# Nanobody design against a polyhydroxyalkanoic acid system family protein

A tryptophan, followed by a tyrosine and a leucine, sits in a loop just ahead of a helix in the target, a polyhydroxyalkanoic acid system family protein from Hyphomicrobiales. The binder is a nanobody (VHH). All structures and outcomes here are computed, and none has experimental support.

Target sequence: MAQPIVVTVSHSLGAAEAQRRIARGLEKGKTELSAVFSAFEADWKANHADLRLVALHQQVTAGLDVFDDVVRVEVSLPWYLSALQDKIAGVLKRQSEKALQIGQG

Starting nanobody: QVQLVESGGGLVQAGDSLRLSCAASGRTFSLYHLGWFRQAPGKERERVASIISLLDLTDYADSVKGRFTISRDNAKRTLYLQMNTLKPEDTAVYYCAAHDSSQQDYWGQGTQVTVSS

Computed backbone of the complex, before any changes:
């Protein structure tokens, strides 16, 4: 049984620039997220990335889609990790915002 | 191996409270990720609440937030679900669940909760 989480981050960069920034951020974020996750892989197909992580020795999968005005991340958690939902969503939102350089950078 | 036995179900009136218990037979209760699920007739089983081993982080289905509380007592090897302000929509068979270090899910046989209006 899985409980999907959906995180959205609005932007005005256009899809091409947003995707470039997200891809760069995933490489940097892999380093910054290593204390939380034991592995991180991203497989891009056009504007979509399949993400594979390991948290608490369990595989966690996510899909990331980059659009002209929003980045959407959907995360699937097994039922026994559902209490980490808010923590994982917060990390993903913060890292996406950082990668997109949406604020005062 | 873990055996889970639920108790505390019954027939109550809307607005009442009820506390479910789940007794676990097994040696490492404190290491289990634990949860309560429910299934109404003709519906899919849904997660009601969960608690992560060692971290005591909890999560609830939106339909029960603020009314239900999951807790556990490691010394008694027992998981609880406190159900307040019960509604007819809460009528279901309630199941205790555990996920252990061997990556297996364990389920109890269920206890019936019926809420009359």
């Amino acid at each position: 049984m899985a409980q999907p989480i959906v995180v959205t981050v609005s932007h005005s960069l256009g899809a091409a620039e947003a995707q470039r920034r997200i891809a760069r951020g995933l490489e940097k974020g892999k380093t910054e997220l290593s204390a939380v996750f034991s592995a991180f892989e991203a497989d891009w197909k056009a504007n979509h990335a399949d993400l594979r992580l390991v948290a608490l020795h369990q595989q966690v999968t996510a899909g990331l889609d980059v659009f002209d005005d929003v980045v959407r991340v959907e995360v699937s958690l097994p039922w026994y990790l559902s209490a980490l939902q808010d923590k994982i969503a917060g990390v993903l939102k913060r890292q996406s915002e950082k990668a997109l350089q949406i604020g005062q950078g | 191996q873990v055996q889970l036995v639920e108790s505390g179900g019954g027939l109550v009136q809307a607005g009442d409270s009820l506390r479910l218990s789940c007794a676990a037979s097994g040696r490492t209760f404190s290491l289990y990720h634990l949860g309560w699920f429910r299934q109404a007739p003709g519906k899919e089983r849904e997660r009601v609440a969960s608690i992560i081993s060692l971290l005591d982080l909890t999560d609830y289905a939106d339909s029960v937030k603020g009314r239900f509380t999951i807790s556990r007592d490691n010394a008694k090897r027992t998981l609880y679900l406190q159900m307040n302000t019960l509604k007819p929509e809460d009528t279901a068979v309630y199941y205790c669940a555990a996920h252990d270090s061997s990556q297996q899910d364990y389920w109890g046989q269920g206890t019936q909760v019926t809420v009359s209006s």

Numbering runs sequentially along each chain. Every mutation is in the binder, and each variant is built on and compared with the incumbent, the best design so far. The first incumbent is the starting design, which cannot be placed reliably on the target.

## L34P+D105E

Under L34P+D105E, predicted affinity moves downward. Neither design has a dependable pose, so contacts cannot explain the decline. Proline restricts the CDR1 backbone, while glutamate only lengthens an acidic CDR3 side chain.

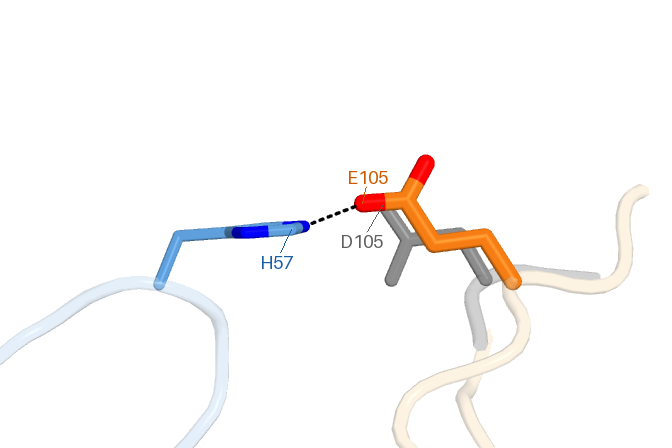
D105E near target His57, with the old binder laid onto the new pose, the old side chain gray, the new one orange and target residues blue. Here and below, any dashes link polar atoms that lie close in one sampled model; only those that persist from model to model count as bonds in the text.

## Y32I+S101E

Y32I+S101E improves on the incumbent in predicted affinity and is carried forward. The binder now takes a defined pose, yet neither Ile32 in CDR1 nor Glu101 in CDR3 contacts the target consistently. The benefit may be indirect, perhaps through loop shape.

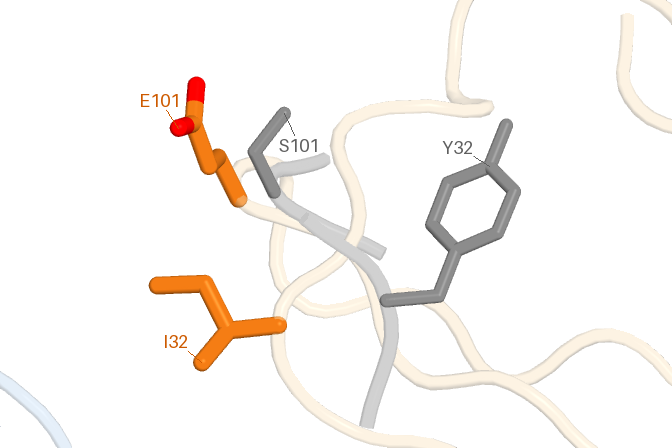
Y32I and S101E, with no target residue close enough to be drawn.

## T58I

Should the binder carry T58I, its affinity is expected to fall sharply. Thr58 in CDR2 only grazes target Ala83, and with isoleucine the pose becomes uncertain. So light a contact does not explain the loss, though the threonine hydroxyl may help support the binder's own structure.

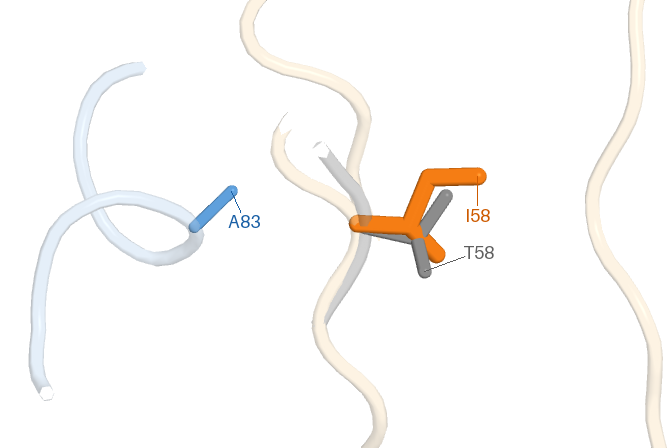
T58I near target Ala83, with the variant laid onto the earlier design's pose.

## H33I+I52V

Modelling places H33I+I52V far below the incumbent, and no reliable pose remains. Beforehand, His33 in CDR1 rests against target Tyr80 and hydrogen-bonds to its backbone, while Ile52 in CDR2 meets target Leu56, Ala83 and Leu84. Isoleucine at 33 has no polar side-chain group, and valine at 52 has less reach. Either could matter.

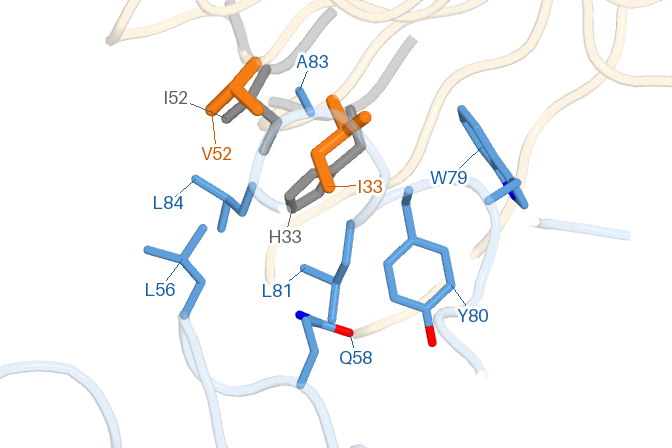
H33I and I52V among target Leu56, Trp79, Tyr80, Ala83 and Leu84.

## L34I+L55F+D59T

In predicted affinity, L34I+L55F+D59T underperforms the incumbent by a wide margin. In the incumbent, binder Leu34 brushes target Trp79, binder Leu55 lies against target Leu56, and binder Asp59 meets target Ser82 and Ala83 at the start of the helix. The variant has no settled pose, and the three mutations cannot be separated.

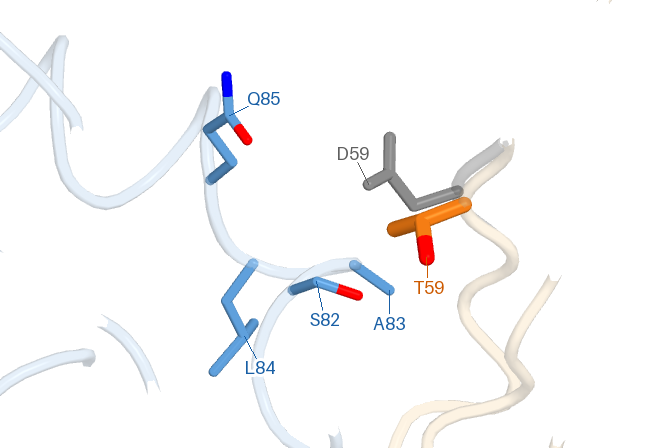
D59T near target Ser82, Ala83 and Leu84, with the variant laid onto the earlier design's pose.

## H33S

With H33S, computed affinity moves upward, and the variant becomes the incumbent. Serine keeps histidine's contact with target Tyr80, including the hydrogen bond to its backbone, and also meets target Trp79. Binder Ile32 now reaches target Gln58 and binder Ser50 reaches Trp79, although binder Asp105 loses a hydrogen bond to Trp79. A small polar residue probably lets CDR1 sit closer without giving up the backbone bond.

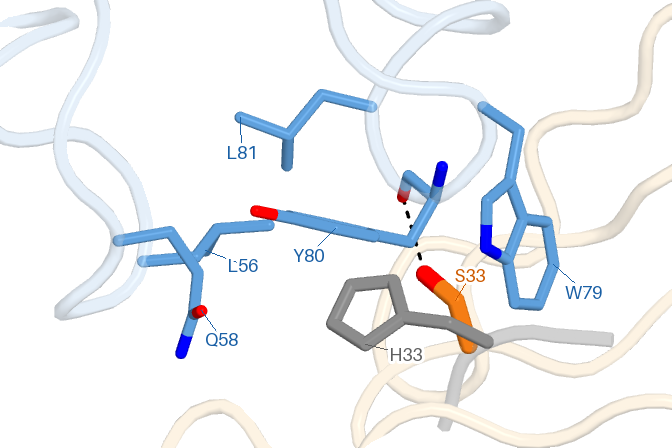
H33S beside target Trp79 and Tyr80.

## L55Y+H99R

L55Y+H99R brings a large predicted improvement and is kept. In CDR2, Leu55 only skims target Leu56 and Leu84, whereas Tyr55 sits firmly against Leu84. In CDR3, His99 hydrogen-bonds to target Gln58 and leans on target Trp79 and Tyr80. Arg99 retains all of this, lies along Gln58 and adds a hydrogen bond to Tyr80.

Nearby, binder Ile32 gains contact with Tyr80, binder Asp100 makes a backbone hydrogen bond to Gln58, and binder Glu101 meets target His57. Arginine's length and multiple donors seem suited to bridging the target's strand and aromatic loop, but Tyr55 may share the credit.

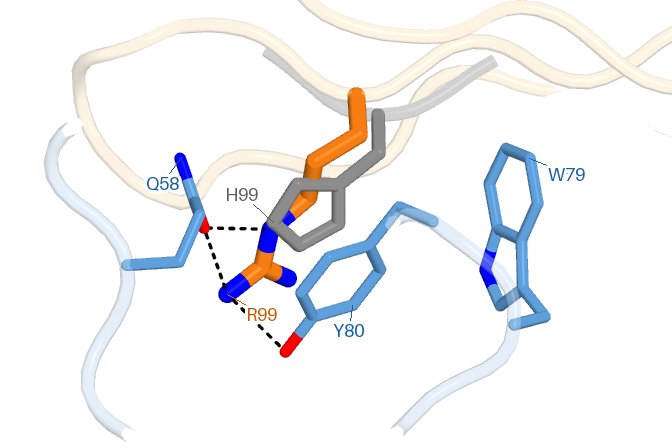
H99R with target Gln58, Trp79 and Tyr80.

## I52T+E101Y

If the binder carries I52T+E101Y, its predicted affinity falls. Binder Ile52 contacts target Leu56, Leu81, Ala83 and Leu84, but threonine only grazes the last two. Binder Tyr101 meets target His57 just as glutamate does. Contacts also disappear between binder Ile32, Ser33 and Tyr55 and target Tyr80, Trp79 and Leu84, respectively. A shorter, more polar side chain on this hydrophobic patch is the likelier cause, though it is not isolated here.

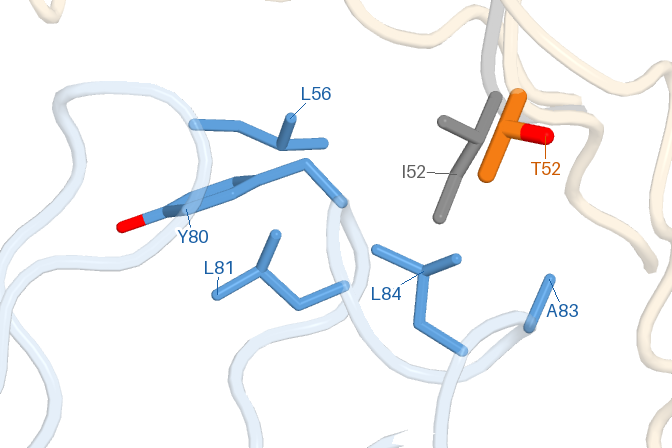
I52T facing target Leu56, Leu81, Ala83 and Leu84.

## S53L+D56L+D105T

The calculation puts S53L+D56L+D105T above the incumbent, which it replaces. Binder positions 53 and 56 in CDR2 have no lasting contact with the target before or after. In CDR3, Asp105 brushes target Trp79 and Tyr80, and threonine brushes only Trp79. Binder Ser33 also loses its contact with Trp79. The contacts do not account for the gain, which might reflect loop shape or the removal of two negative charges.

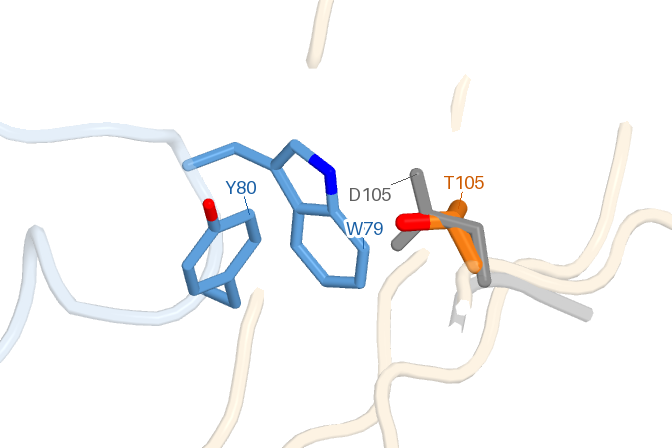
D105T near target Trp79 and Tyr80.

## L57Y+R99F

Set against the incumbent, L57Y+R99F is predicted to perform far worse. Binder Phe99 still lies against target Gln58, Trp79 and Tyr80 but cannot make either of arginine's hydrogen bonds. In CDR2, Leu57 contacts target Ala83 and Lys87, and tyrosine trades Lys87 for Leu84.

Binder Ile32 loses Gln58 and Tyr80, and binder Tyr55 loses Leu84. New contacts, from binder Arg47 to Trp79 and binder Ile52 to target Leu56, do not compensate. The missing hydrogen bonds are a plausible cause, but Tyr57 may contribute.

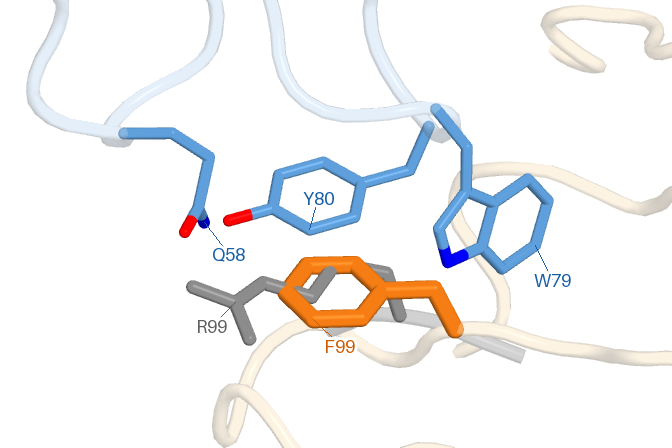
R99F with target Gln58, Trp79 and Tyr80.

## I52Q

Under I52Q, predicted affinity drops steeply. The incumbent's Ile52 nestles against target Leu81, Ala83 and Leu84. Glutamine keeps only Leu84 and reaches toward target Leu56. Binder Ile32 loses target Tyr80, binder Tyr55 exchanges target Leu56 for Lys87, and binder Arg47 meets target Trp79. A polar amide appears to fit this nonpolar patch poorly, shifting the surrounding interface.

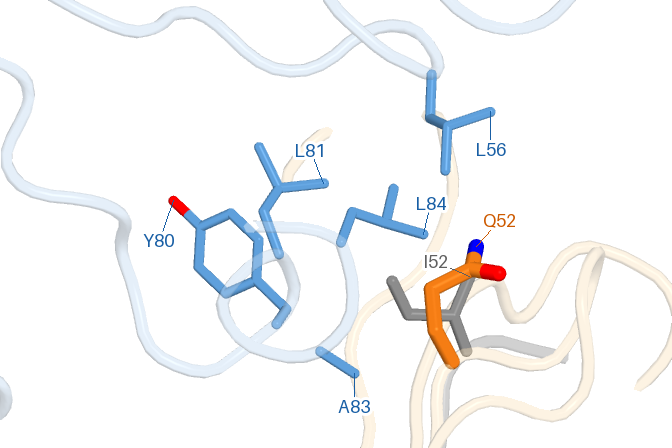
I52Q facing target Leu56, Leu81, Ala83 and Leu84.

## R99H+Q103G

R99H+Q103G shows a decline from the incumbent in computed affinity. Binder His99 keeps the hydrogen bond to target Gln58 and the contacts with target Trp79 and Tyr80, but not the hydrogen bond to Tyr80. Gln103, also in CDR3, bonds to the backbone of target His57, whereas glycine merely skims Gln58. Binder Glu101 gains a backbone hydrogen bond to Gln58, and binder Ile32 loses Tyr80. Each mutation removes a hydrogen bond, so both may contribute.

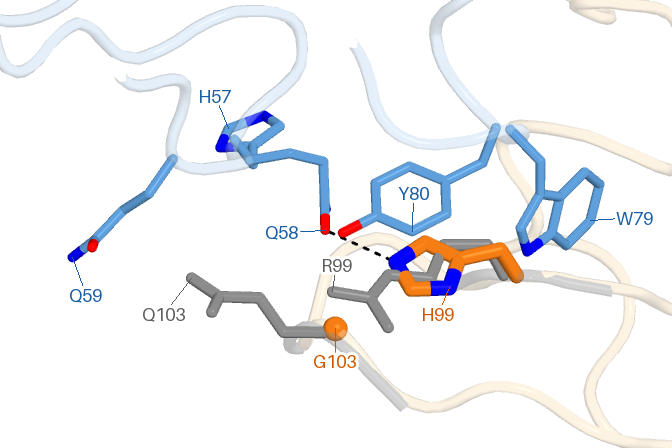
R99H and Q103G near target His57, Gln58, Trp79 and Tyr80.

## L34G+D59W+R99Y

Should the binder carry L34G+D59W+R99Y, a large fall in affinity is expected. Binder Tyr99 keeps arginine's contacts except the hydrogen bond to target Tyr80. Binder Trp59 stays against target Ser82 and Ala83 but swaps aspartate's hydrogen bond to Ser82 for one to target Gln85. Binder Gly34 grazes target Trp79 as leucine does, though glycine may loosen the fold.

Binder Arg47 gains contacts with target Ala2, Leu77 and Trp79, while binder Ile32, Ile52 and Tyr55 lose target Tyr80, Leu81 and Leu56, respectively. Extra contacts at the edge apparently cannot replace central ones.

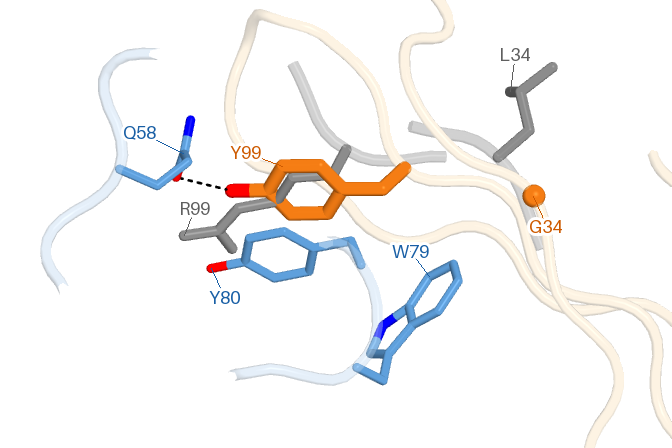
R99Y and L34G near target Gln58, Trp79 and Tyr80.

## I52Y

Modelling ranks I52Y well below the incumbent. Like glutamine, tyrosine meets target Leu56 and Leu84 and gives up Leu81 and Ala83. The same neighbouring contacts shift, and binder Arg99 also lies less closely against target Gln58. The ring is probably too bulky for the space that isoleucine fills.

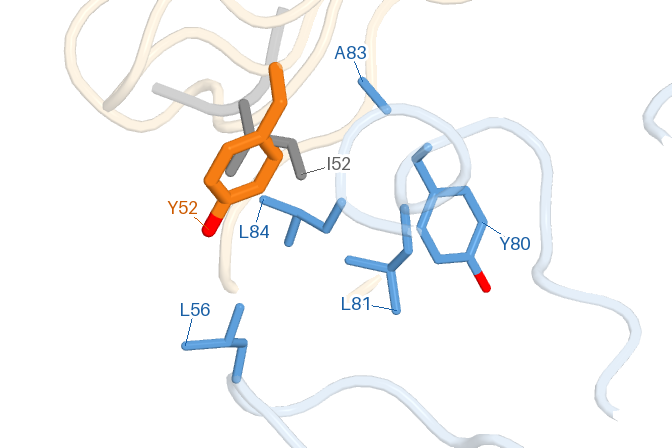
I52Y facing target Leu56, Leu81, Ala83 and Leu84.

## I52S

I52S falls far short of the incumbent in predicted affinity. Of isoleucine's partners, serine retains only target Leu84. Again binder Ile32 loses target Tyr80, while binder Arg47 and Tyr55 pick up target Trp79 and Lys87. Serine seems too small and polar to cover the patch. Together with glutamine and tyrosine, this suggests that both shape and hydrophobicity matter here.

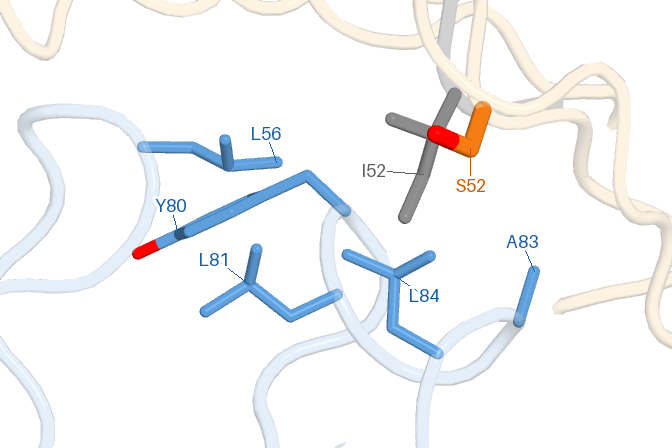
I52S facing target Leu56, Leu81, Ala83 and Leu84.

## S33R+T58W+D100S

With S33R+T58W+D100S, computed affinity moves sharply downward, and the binder can no longer be placed reliably. In the incumbent, binder Ser33 bonds to the backbone of target Tyr80, binder Thr58 grazes target Ala83, and binder Asp100 makes a backbone hydrogen bond to target Gln58. Arginine may crowd the space beside Tyr80, but position 58 also tolerates isoleucine poorly, so the cause is unresolved.

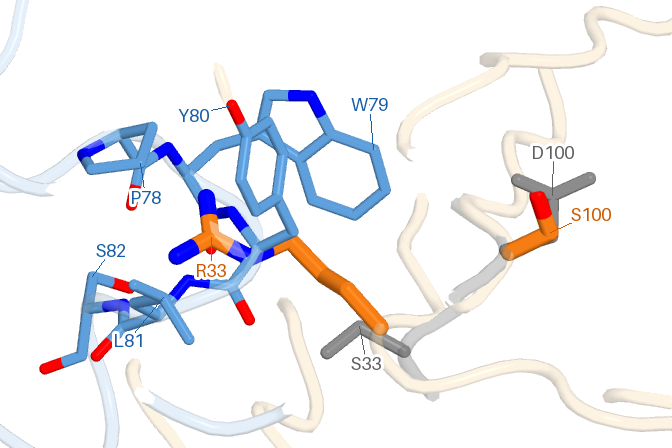
S33R and D100S near target Trp79, Tyr80 and Leu81, with the variant laid onto the earlier design's pose.

## A98I

A98I brings a predicted decline from the incumbent. Alanine and isoleucine at the base of CDR3 both make only glancing contact with target Trp79, and no other contact changes. The contacts leave the result unexplained, though a branched residue might strain the loop next to binder Arg99.

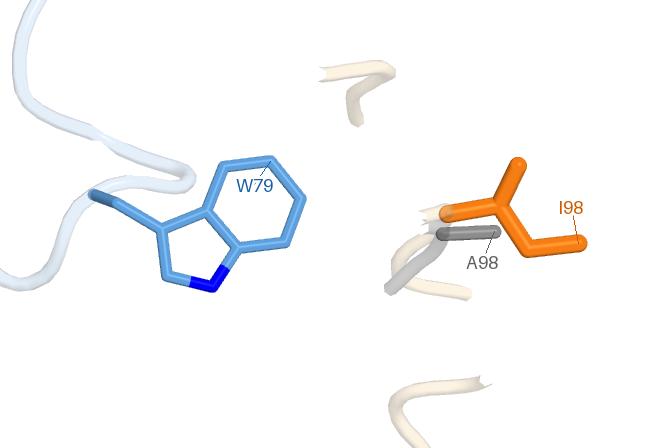
A98I near target Trp79.

## G35Y+I52D+D59F

If the binder carries G35Y+I52D+D59F, its affinity is predicted to fall a long way, and the pose becomes uncertain. Tyrosine adds bulk where Gly35 in CDR1 brushes target Trp79. Aspartate puts a charge where binder Ile52 meets target Leu81, Ala83 and Leu84. Phenylalanine cannot reproduce the hydrogen bond from binder Asp59 to target Ser82. Any of these could be responsible.

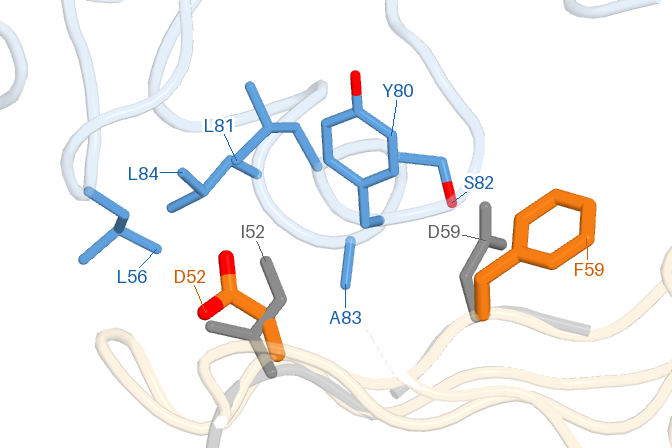
I52D and D59F near target Leu81, Ser82, Ala83 and Leu84, with the variant laid onto the earlier design's pose.

## The resulting design

The best design overall carries Y32I+H33S+S53L+L55Y+D56L+H99R+S101E+D105T. It is predicted to bind far better than the starting nanobody, and its interface is modelled with confidence.

Final sequence: QVQLVESGGGLVQAGDSLRLSCAASGRTFSLISLGWFRQAPGKERERVASIILLYLLTDYADSVKGRFTISRDNAKRTLYLQMNTLKPEDTAVYYCAARDESQQTYWGQGTQVTVSS

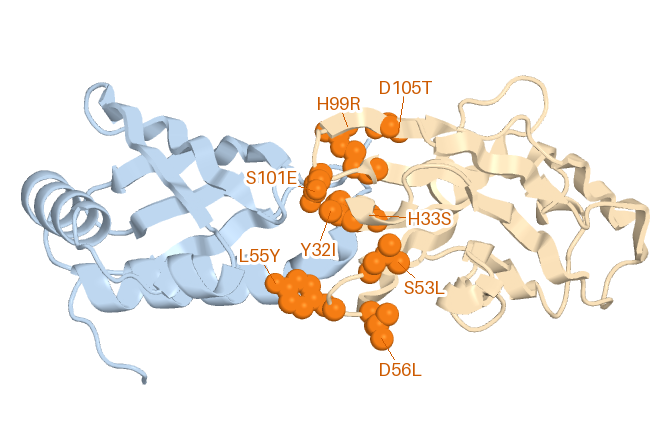
The final complex, with the target pale blue, the binder pale orange and side chains that differ from the start as orange spheres.

## What the target wants from a binder

Around target Trp79 and Tyr80, the predictions favor a small polar residue at binder position 33, bonded to the Tyr80 backbone, and arginine at 99, bonded to both Gln58 and Tyr80. Binder Ile32 contacts target Leu56, Gln58 and Tyr80, and binder Phe37 and Ala97 rest against Trp79. Binder Asp100, Glu101 and Gln103 extend the interface along target His57 and Gln58.

On the patch formed by target Leu81, Ala83 and Leu84, the predictions favor the medium-sized, branched, nonpolar isoleucine at binder position 52. Around it, binder Tyr55 covers target Leu56 and Leu84, binder Leu57 meets Ala83 and Lys87, and binder Asp59 hydrogen-bonds to Ser82.

The clearest things to avoid are polar or bulky replacements at binder position 52 and isoleucine at 58 or 98. Aromatic residues at 99 and replacements of Asp59 also fare poorly in the predictions, though always alongside other mutations. Overall, the predictions favor a snug hydrophobic fit and preserved central hydrogen bonds over added contacts at the edge.